The binder covered a stretch of strands and loops on large ribosomal subunit protein uL24, a surface where lysines and arginines lay among scattered nonpolar side chains. All structures and binding outcomes here were predicted by computation, and none was measured in an experiment.

Target sequence: MKSHVKKGDEVEVISGGSKGKRGKVLSVNAKKQQVVVEGARTMKKAIRRSEQNPDGGIVDQDGPIHLSNVKKLG

Starting binder, 92 residues: GPAEALYDSLSDFPGVRVFILGPEAIFTLDGDEATVYVYVGDEWVFEELDLTEFESMDEVYEEIVEFLEKYSDFSYEEILEIAESIIDTLEQ

Each mutant was compared with the template, the best design up to that point. The first template was the starting minibinder, which had no reliable modelled position on the target.

## Mutant 1

Carrying E47R/E63L, the modelled complex appeared less stable than the template's. The edits removed acids from the binder's fourth strand and second helix. Losing negative charge may have been unhelpful against a basic target, but neither design docked reliably enough to show this.

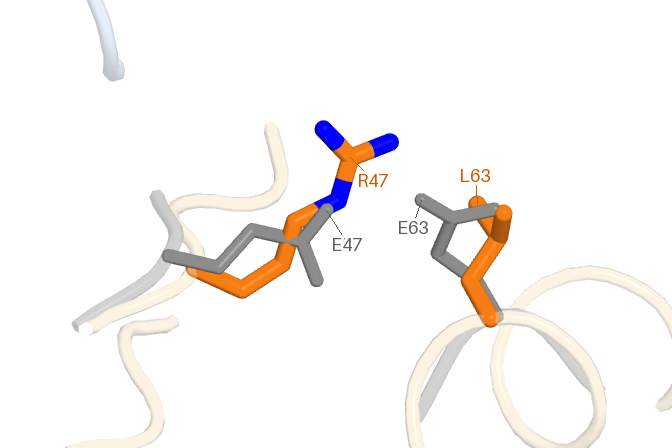
E47R/E63L, with the old binder laid onto the new pose and no target residue near enough to draw; close-ups show old side chains in gray, new ones in orange and target residues in blue. Throughout, dashed lines are the polar contacts of just the one model drawn; the text counts only contacts that most of the models share.

## Mutant 2

E63H yielded a binder predicted to grip the target less firmly. A mostly neutral ring replaced the helix acid, and the binder's placement remained uncertain.

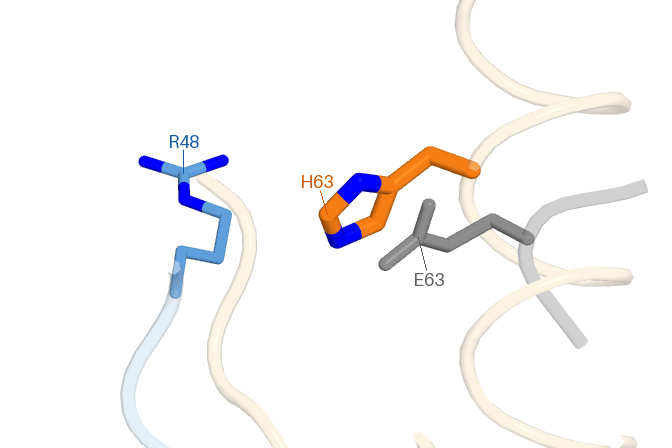
E63H with target Arg48.

## Mutant 3

With E43Y/E63R, predicted affinity fell below the template's. The fourth strand traded an acid for an aromatic ring, and the helix position reversed its charge. No trustworthy contacts were available to separate the effects.

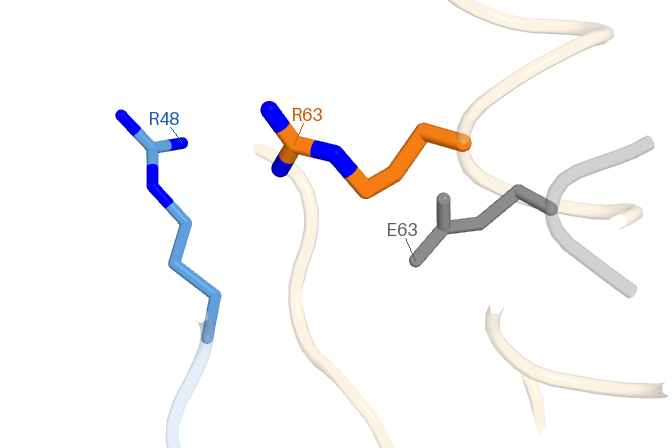
E63R with target Arg48.

## Mutant 4

The modelled interface after F46H/F67H was plausibly less stable. Two binder phenylalanines, in the fourth strand and second helix, became smaller, more polar rings. The docking stayed unresolved.

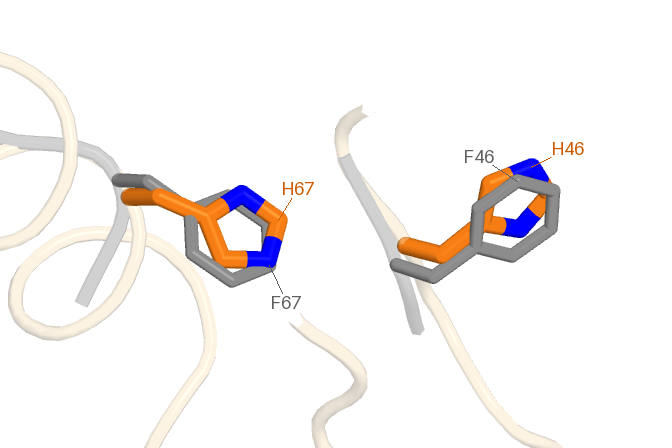
F46H/F67H, with the old binder laid onto the new pose and no target residue near enough to draw.

## Mutant 5

Carrying E47D/F67I, the complex was predicted to be less stable. The strand acid was shortened and the helix ring became a branched chain, again without a credible binding position.

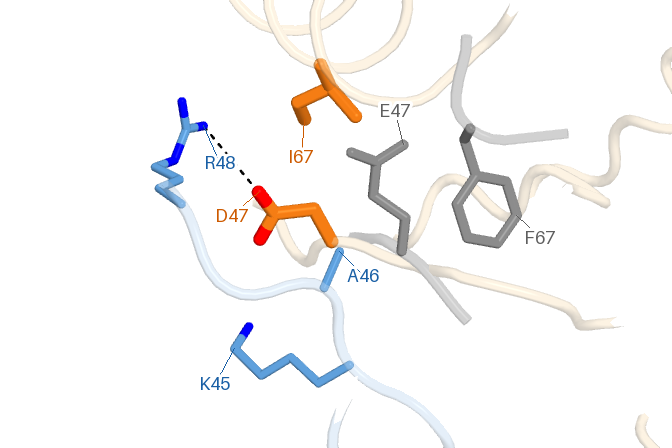
E47D/F67I with target Lys45, Ala46 and Arg48.

## Mutant 6

E63I/E66K gave a binder expected to hold the target less firmly. Its second helix lost two acids and gained a base. Charge was a possible cause, though the placement was too doubtful to say.

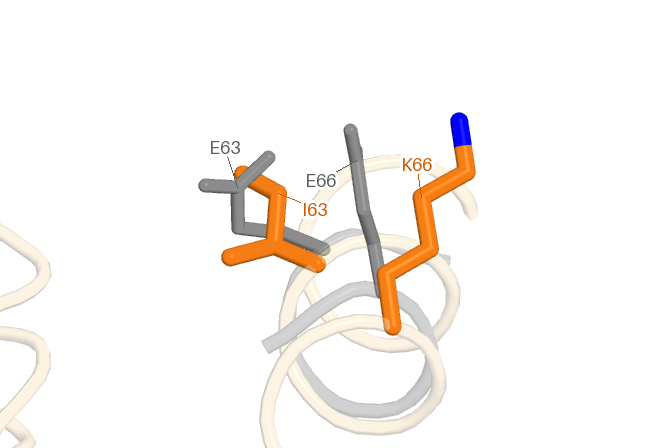
E63I/E66K, with the old binder laid onto the new pose and no target residue near enough to draw.

## Mutant 7

For A5H/F46R, computed affinity decreased. Polar side chains replaced nonpolar ones in the binder's first helix and fourth strand, and no dependable interface emerged.

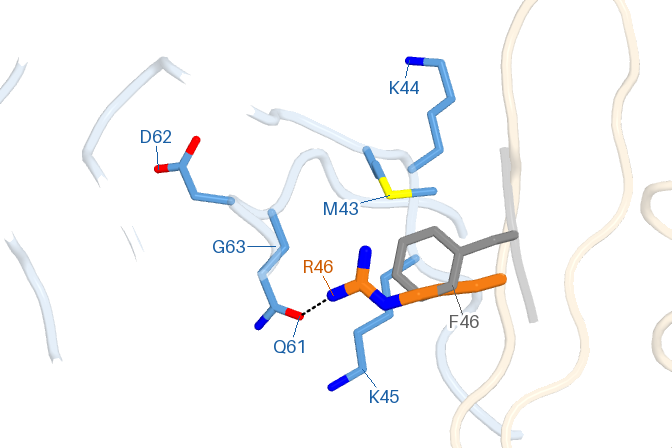
F46R with target Met43, Lys44, Lys45 and Gln61.

## Mutant 8

After E63D/F67L, the predicted interface was plausibly less stable. Both helix side chains shrank while keeping their charge or nonpolar character. With docking still uncertain, the loss went unexplained, and the starting design remained the template.

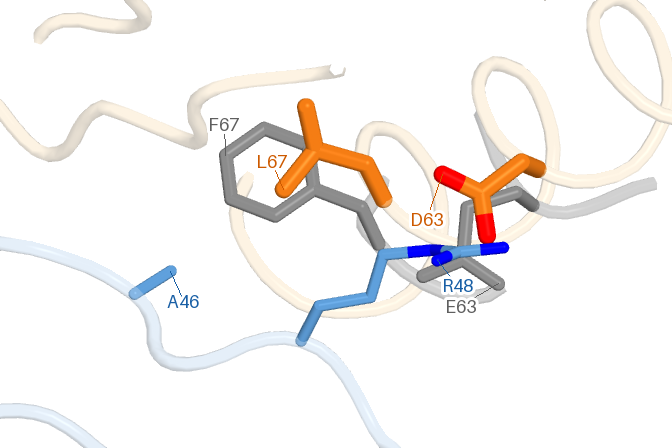
E63D/F67L with target Ala46 and Arg48.

## Mutant 9

Carrying S9E/P14V, the modelled complex appeared more stable, and the binder now had a defined place on the target. Binder Glu9, in the first helix, formed a salt bridge with target Arg41, rested against Gly16 and hydrogen-bonded to the Gly17 backbone. Binder Val14, in the following loop, lay against target Lys32.

Glutamate offered reach and charge that serine lacked, while replacing proline freed a backbone NH. Either could have helped, and both edits entered the template.

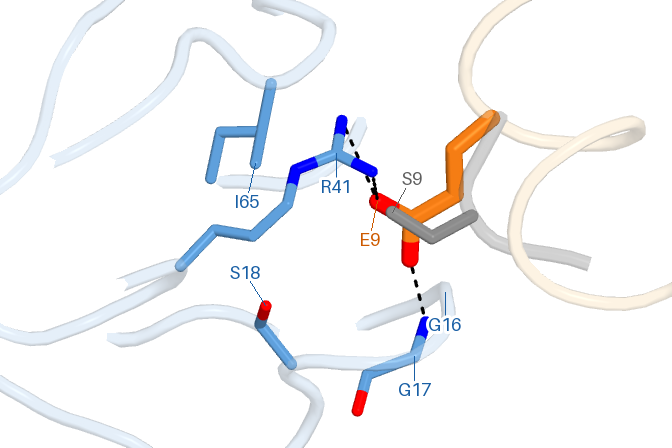
S9E with target Gly16, Gly17 and Arg41.

## Mutant 10

D12R/E47L yielded a binder with a firmer predicted grip. In the first helix, binder Arg12 kept the aspartate's packing on target His66 and added hydrogen bonds to Ser68 and Asn69. Binder Leu47 lay against target Arg48, as the glutamate had. Elsewhere, binder Tyr71 gained a hydrogen bond to the backbone of target Gly57.

Arginine's length suited those polar partners, and leucine suited the hydrocarbon stem of an arginine, but their shares of the gain were unknown. Both edits were carried forward.

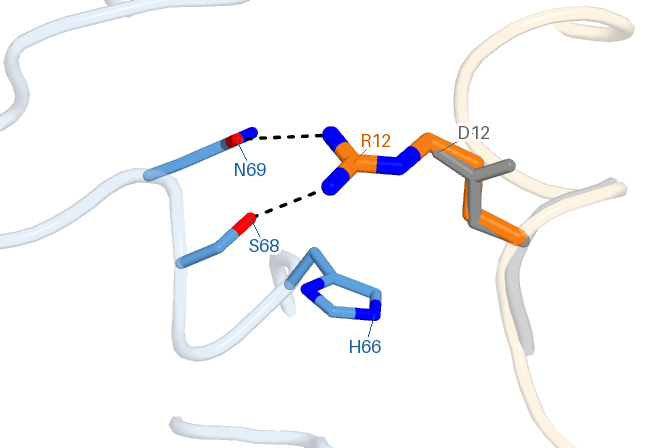
D12R with target His66, Ser68 and Asn69.

## Mutant 11

With E48S/E66R, predicted affinity roughly matched the template's. Binder Glu48, in the fourth strand, had formed a salt bridge with target Lys45, whereas serine made no lasting contact. Binder Glu66 had paired with target Arg49, and its replacement put two positive charges close together.

The contacts did not explain the tie. Perhaps these ion pairs were worth little, as is common where water competes for them. The template was unchanged.

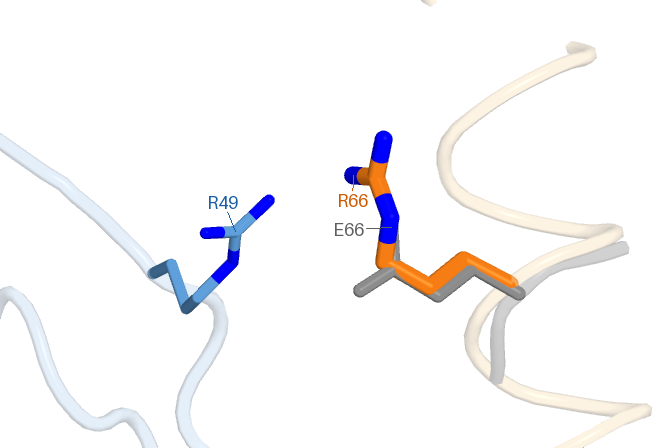
E66R with target Arg49.

## Mutant 12

The modelled interface after F13L was plausibly less stable. Binder Phe13, in the loop after the first helix, had packed against target Gln34, Pro64, Ile65 and His66. Leucine lost His66, and binder Tyr71 lost its bond to target Gly57. The smaller side chain apparently could not span the whole patch, so phenylalanine stayed.

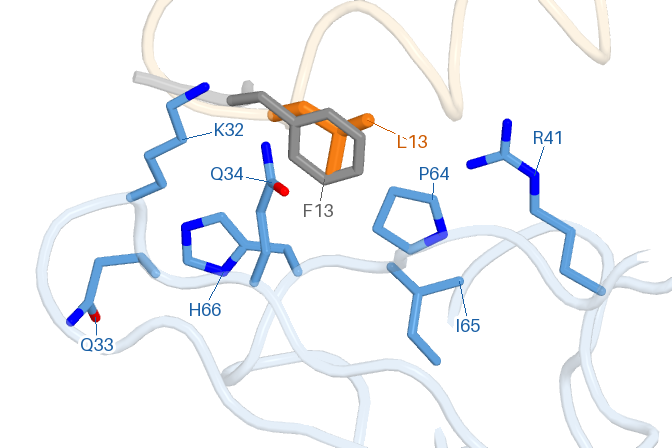
F13L with target Gln34, Pro64, Ile65 and His66.

## Mutant 13

Carrying R12Y/L47F, the complex appeared less stable in the prediction. Binder Tyr12 still lay on target His66 but lacked the hydrogen bonds to Ser68 and Asn69. Binder Phe47 touched target Ala46 as well as Arg48, yet binder Leu49 lost its packing on that arginine, and the bond from binder Tyr71 to target Gly57 disappeared.

The bulkier ring at 47 may have displaced its neighbors, but the two edits could not be judged separately. Neither was kept.

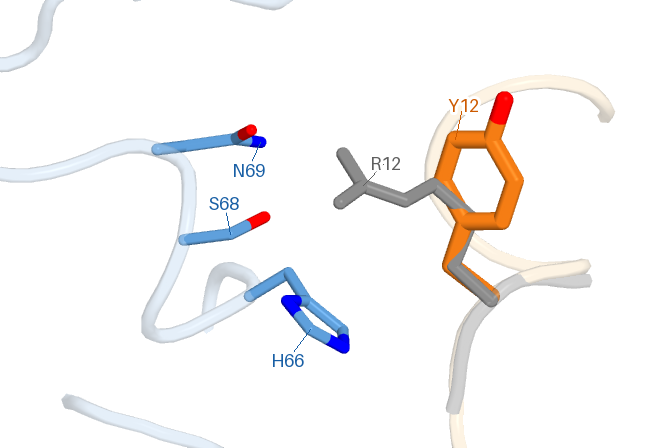
R12Y with target His66, Ser68 and Asn69.

## Mutant 14

F46S/E53Y produced a binder predicted to hold on less firmly. Binder Phe46 had covered target Met43, Lys44 and Lys45. Serine retained the backbone hydrogen bonds to target Lys44 and Ala46 and added one to the Lys44 backbone, but gave up the packing. In a binder loop, Tyr53 only grazed target Arg48, where glutamate had made a salt bridge.

Binder Glu48 gained packing on target Lys45, while binder Leu6 left target Met43. The new contacts apparently could not repay the lost ring and ion pair, and the template stood.

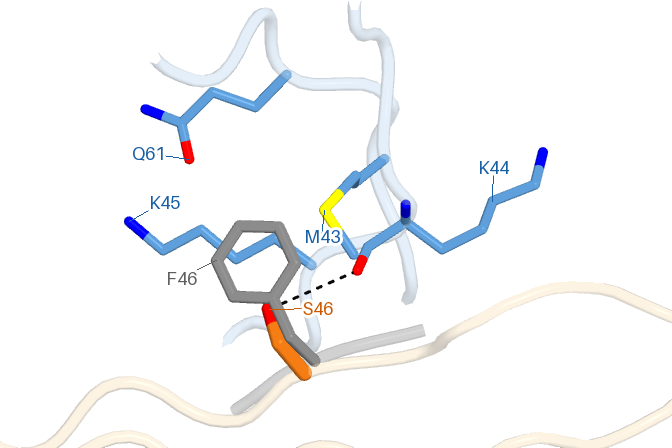
F46S with target Met43, Lys44 and Lys45.

## Mutant 15

For L6V/F13L, computed affinity dropped sharply. In the first helix, binder Leu6 had reached target Met43, but the shorter valine found no steady partner. Binder Leu13 held target Gln34 and His66 while losing Pro64 and Ile65. Binder Phe46 picked up a contact with target Gln61.

F13L alone had cost less on this same template, which suggested that shortening residue 6 added to the damage. Both edits were dropped.

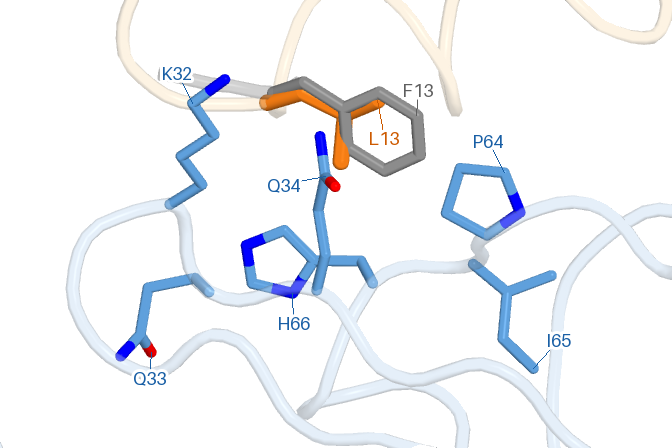
F13L with target Gln34, Pro64, Ile65 and His66.

## Mutant 16

After L10Y, the modelled interface was plausibly far more stable. Binder Leu10, in the first helix, had only brushed target Arg41. Tyrosine packed against target Pro64 and hydrogen-bonded to its backbone. Nearby, binder Leu6 gained packing on target Arg41, and binder Glu9 gained packing on target Ile65 and a hydrogen bond to the His66 backbone.

An aromatic face suits a proline ring, and a hydroxyl can bond to an exposed carbonyl. Doing both probably seated the whole helix more closely. This single edit joined the template.

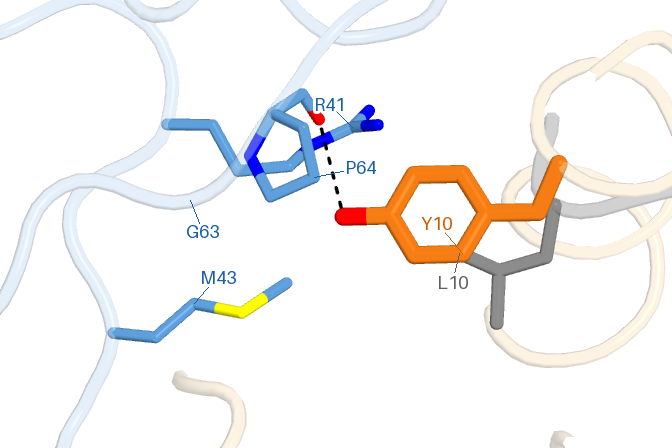
L10Y with target Arg41, Met43, Gly63 and Pro64.

## Mutant 17

Carrying F13L on the Tyr10 template, the predicted complex appeared far less stable. Leucine kept target Gln34 and His66 but lost Pro64 and Ile65. Binder Glu9 also lost its contacts with target Ile65 and His66, bonding to the Gly17 backbone instead.

Leucine had covered only part of the patch in every attempt. Here the phenylalanine ring seemed also to support the closer seating of the helix, and it was retained.

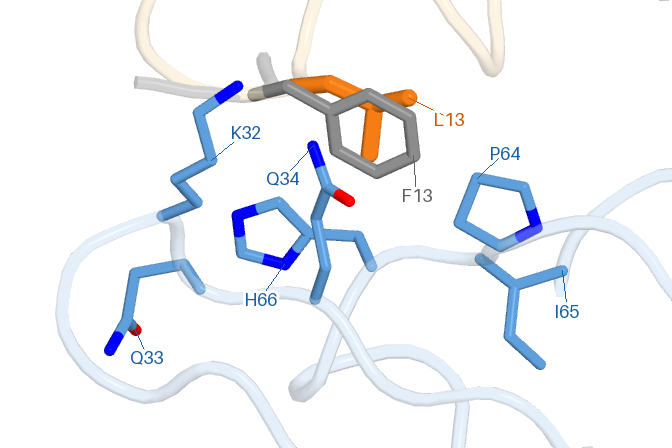
F13L with target Gln34, Pro64, Ile65 and His66.

## Mutant 18

R12Y/E63D yielded a binder expected to grip about as firmly as the template. Binder Tyr12 kept a backbone hydrogen bond to target His66 but lost arginine's packing there and its side-chain bonds to His66 and Ser68. Binder Asp63 preserved the salt bridge to target Arg48.

Unless the two edits offset each other, the arginine's extra contacts mattered little in this setting. The template was unchanged.

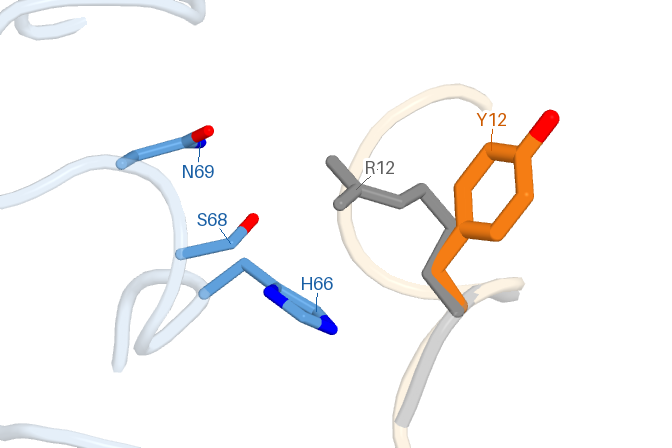
R12Y with target His66, Ser68 and Asn69.

## What the target wanted

The best design was mutant 16, carrying S9E/L10Y/D12R/P14V/E47L. Its predicted binding was far better than the starting design's, with a confidently modelled interface.

Final binder: GPAEALYDEYSRFVGVRVFILGPEAIFTLDGDEATVYVYVGDEWVFLELDLTEFESMDEVYEEIVEFLEKYSDFSYEEILEIAESIIDTLEQ

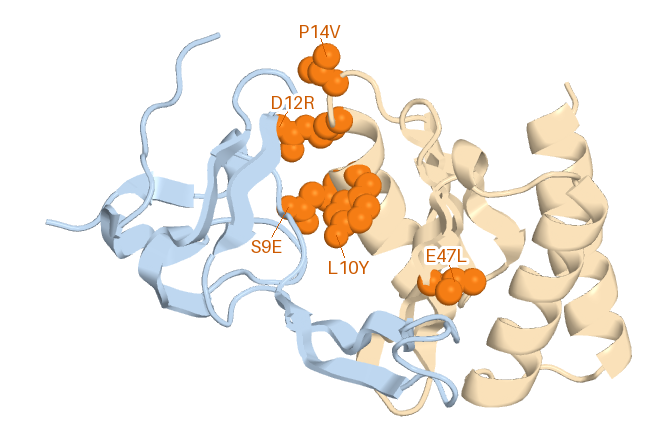
The final complex, with the target in pale blue, the binder in pale orange and side chains that differ from the start as orange spheres.

The predictions most clearly favored two aromatic residues on the binder: tyrosine at 10, packing and hydrogen-bonding at target Pro64, and phenylalanine at 13, spanning target Gln34 and Pro64 to His66. They also appeared to favor a leucine-length side chain at binder position 6, reaching target Met43. Binder Glu9 beside target Arg41 and binder Val14 against target Lys32 were supported only as a pair, as were binder Arg12 and Leu47.

A second region of contact lay along the binder's fourth strand, where Trp44 and Phe46 paired backbones with the target's strand and covered target Met43. Binder Phe67 and Tyr71 packed on target Ala46, and binder acids at 53 and 63 met target Arg48. Evidence here came largely from paired edits, but it leaned toward keeping the ring at 46 and those acids. The binder's acids at 48 and 66 and its arginine at 12 seemed more negotiable.

Above all, the predictions argued against shrinking binder Phe13, especially together with Leu6, and more tentatively against a polar residue at binder position 46 or a bulky ring at 47.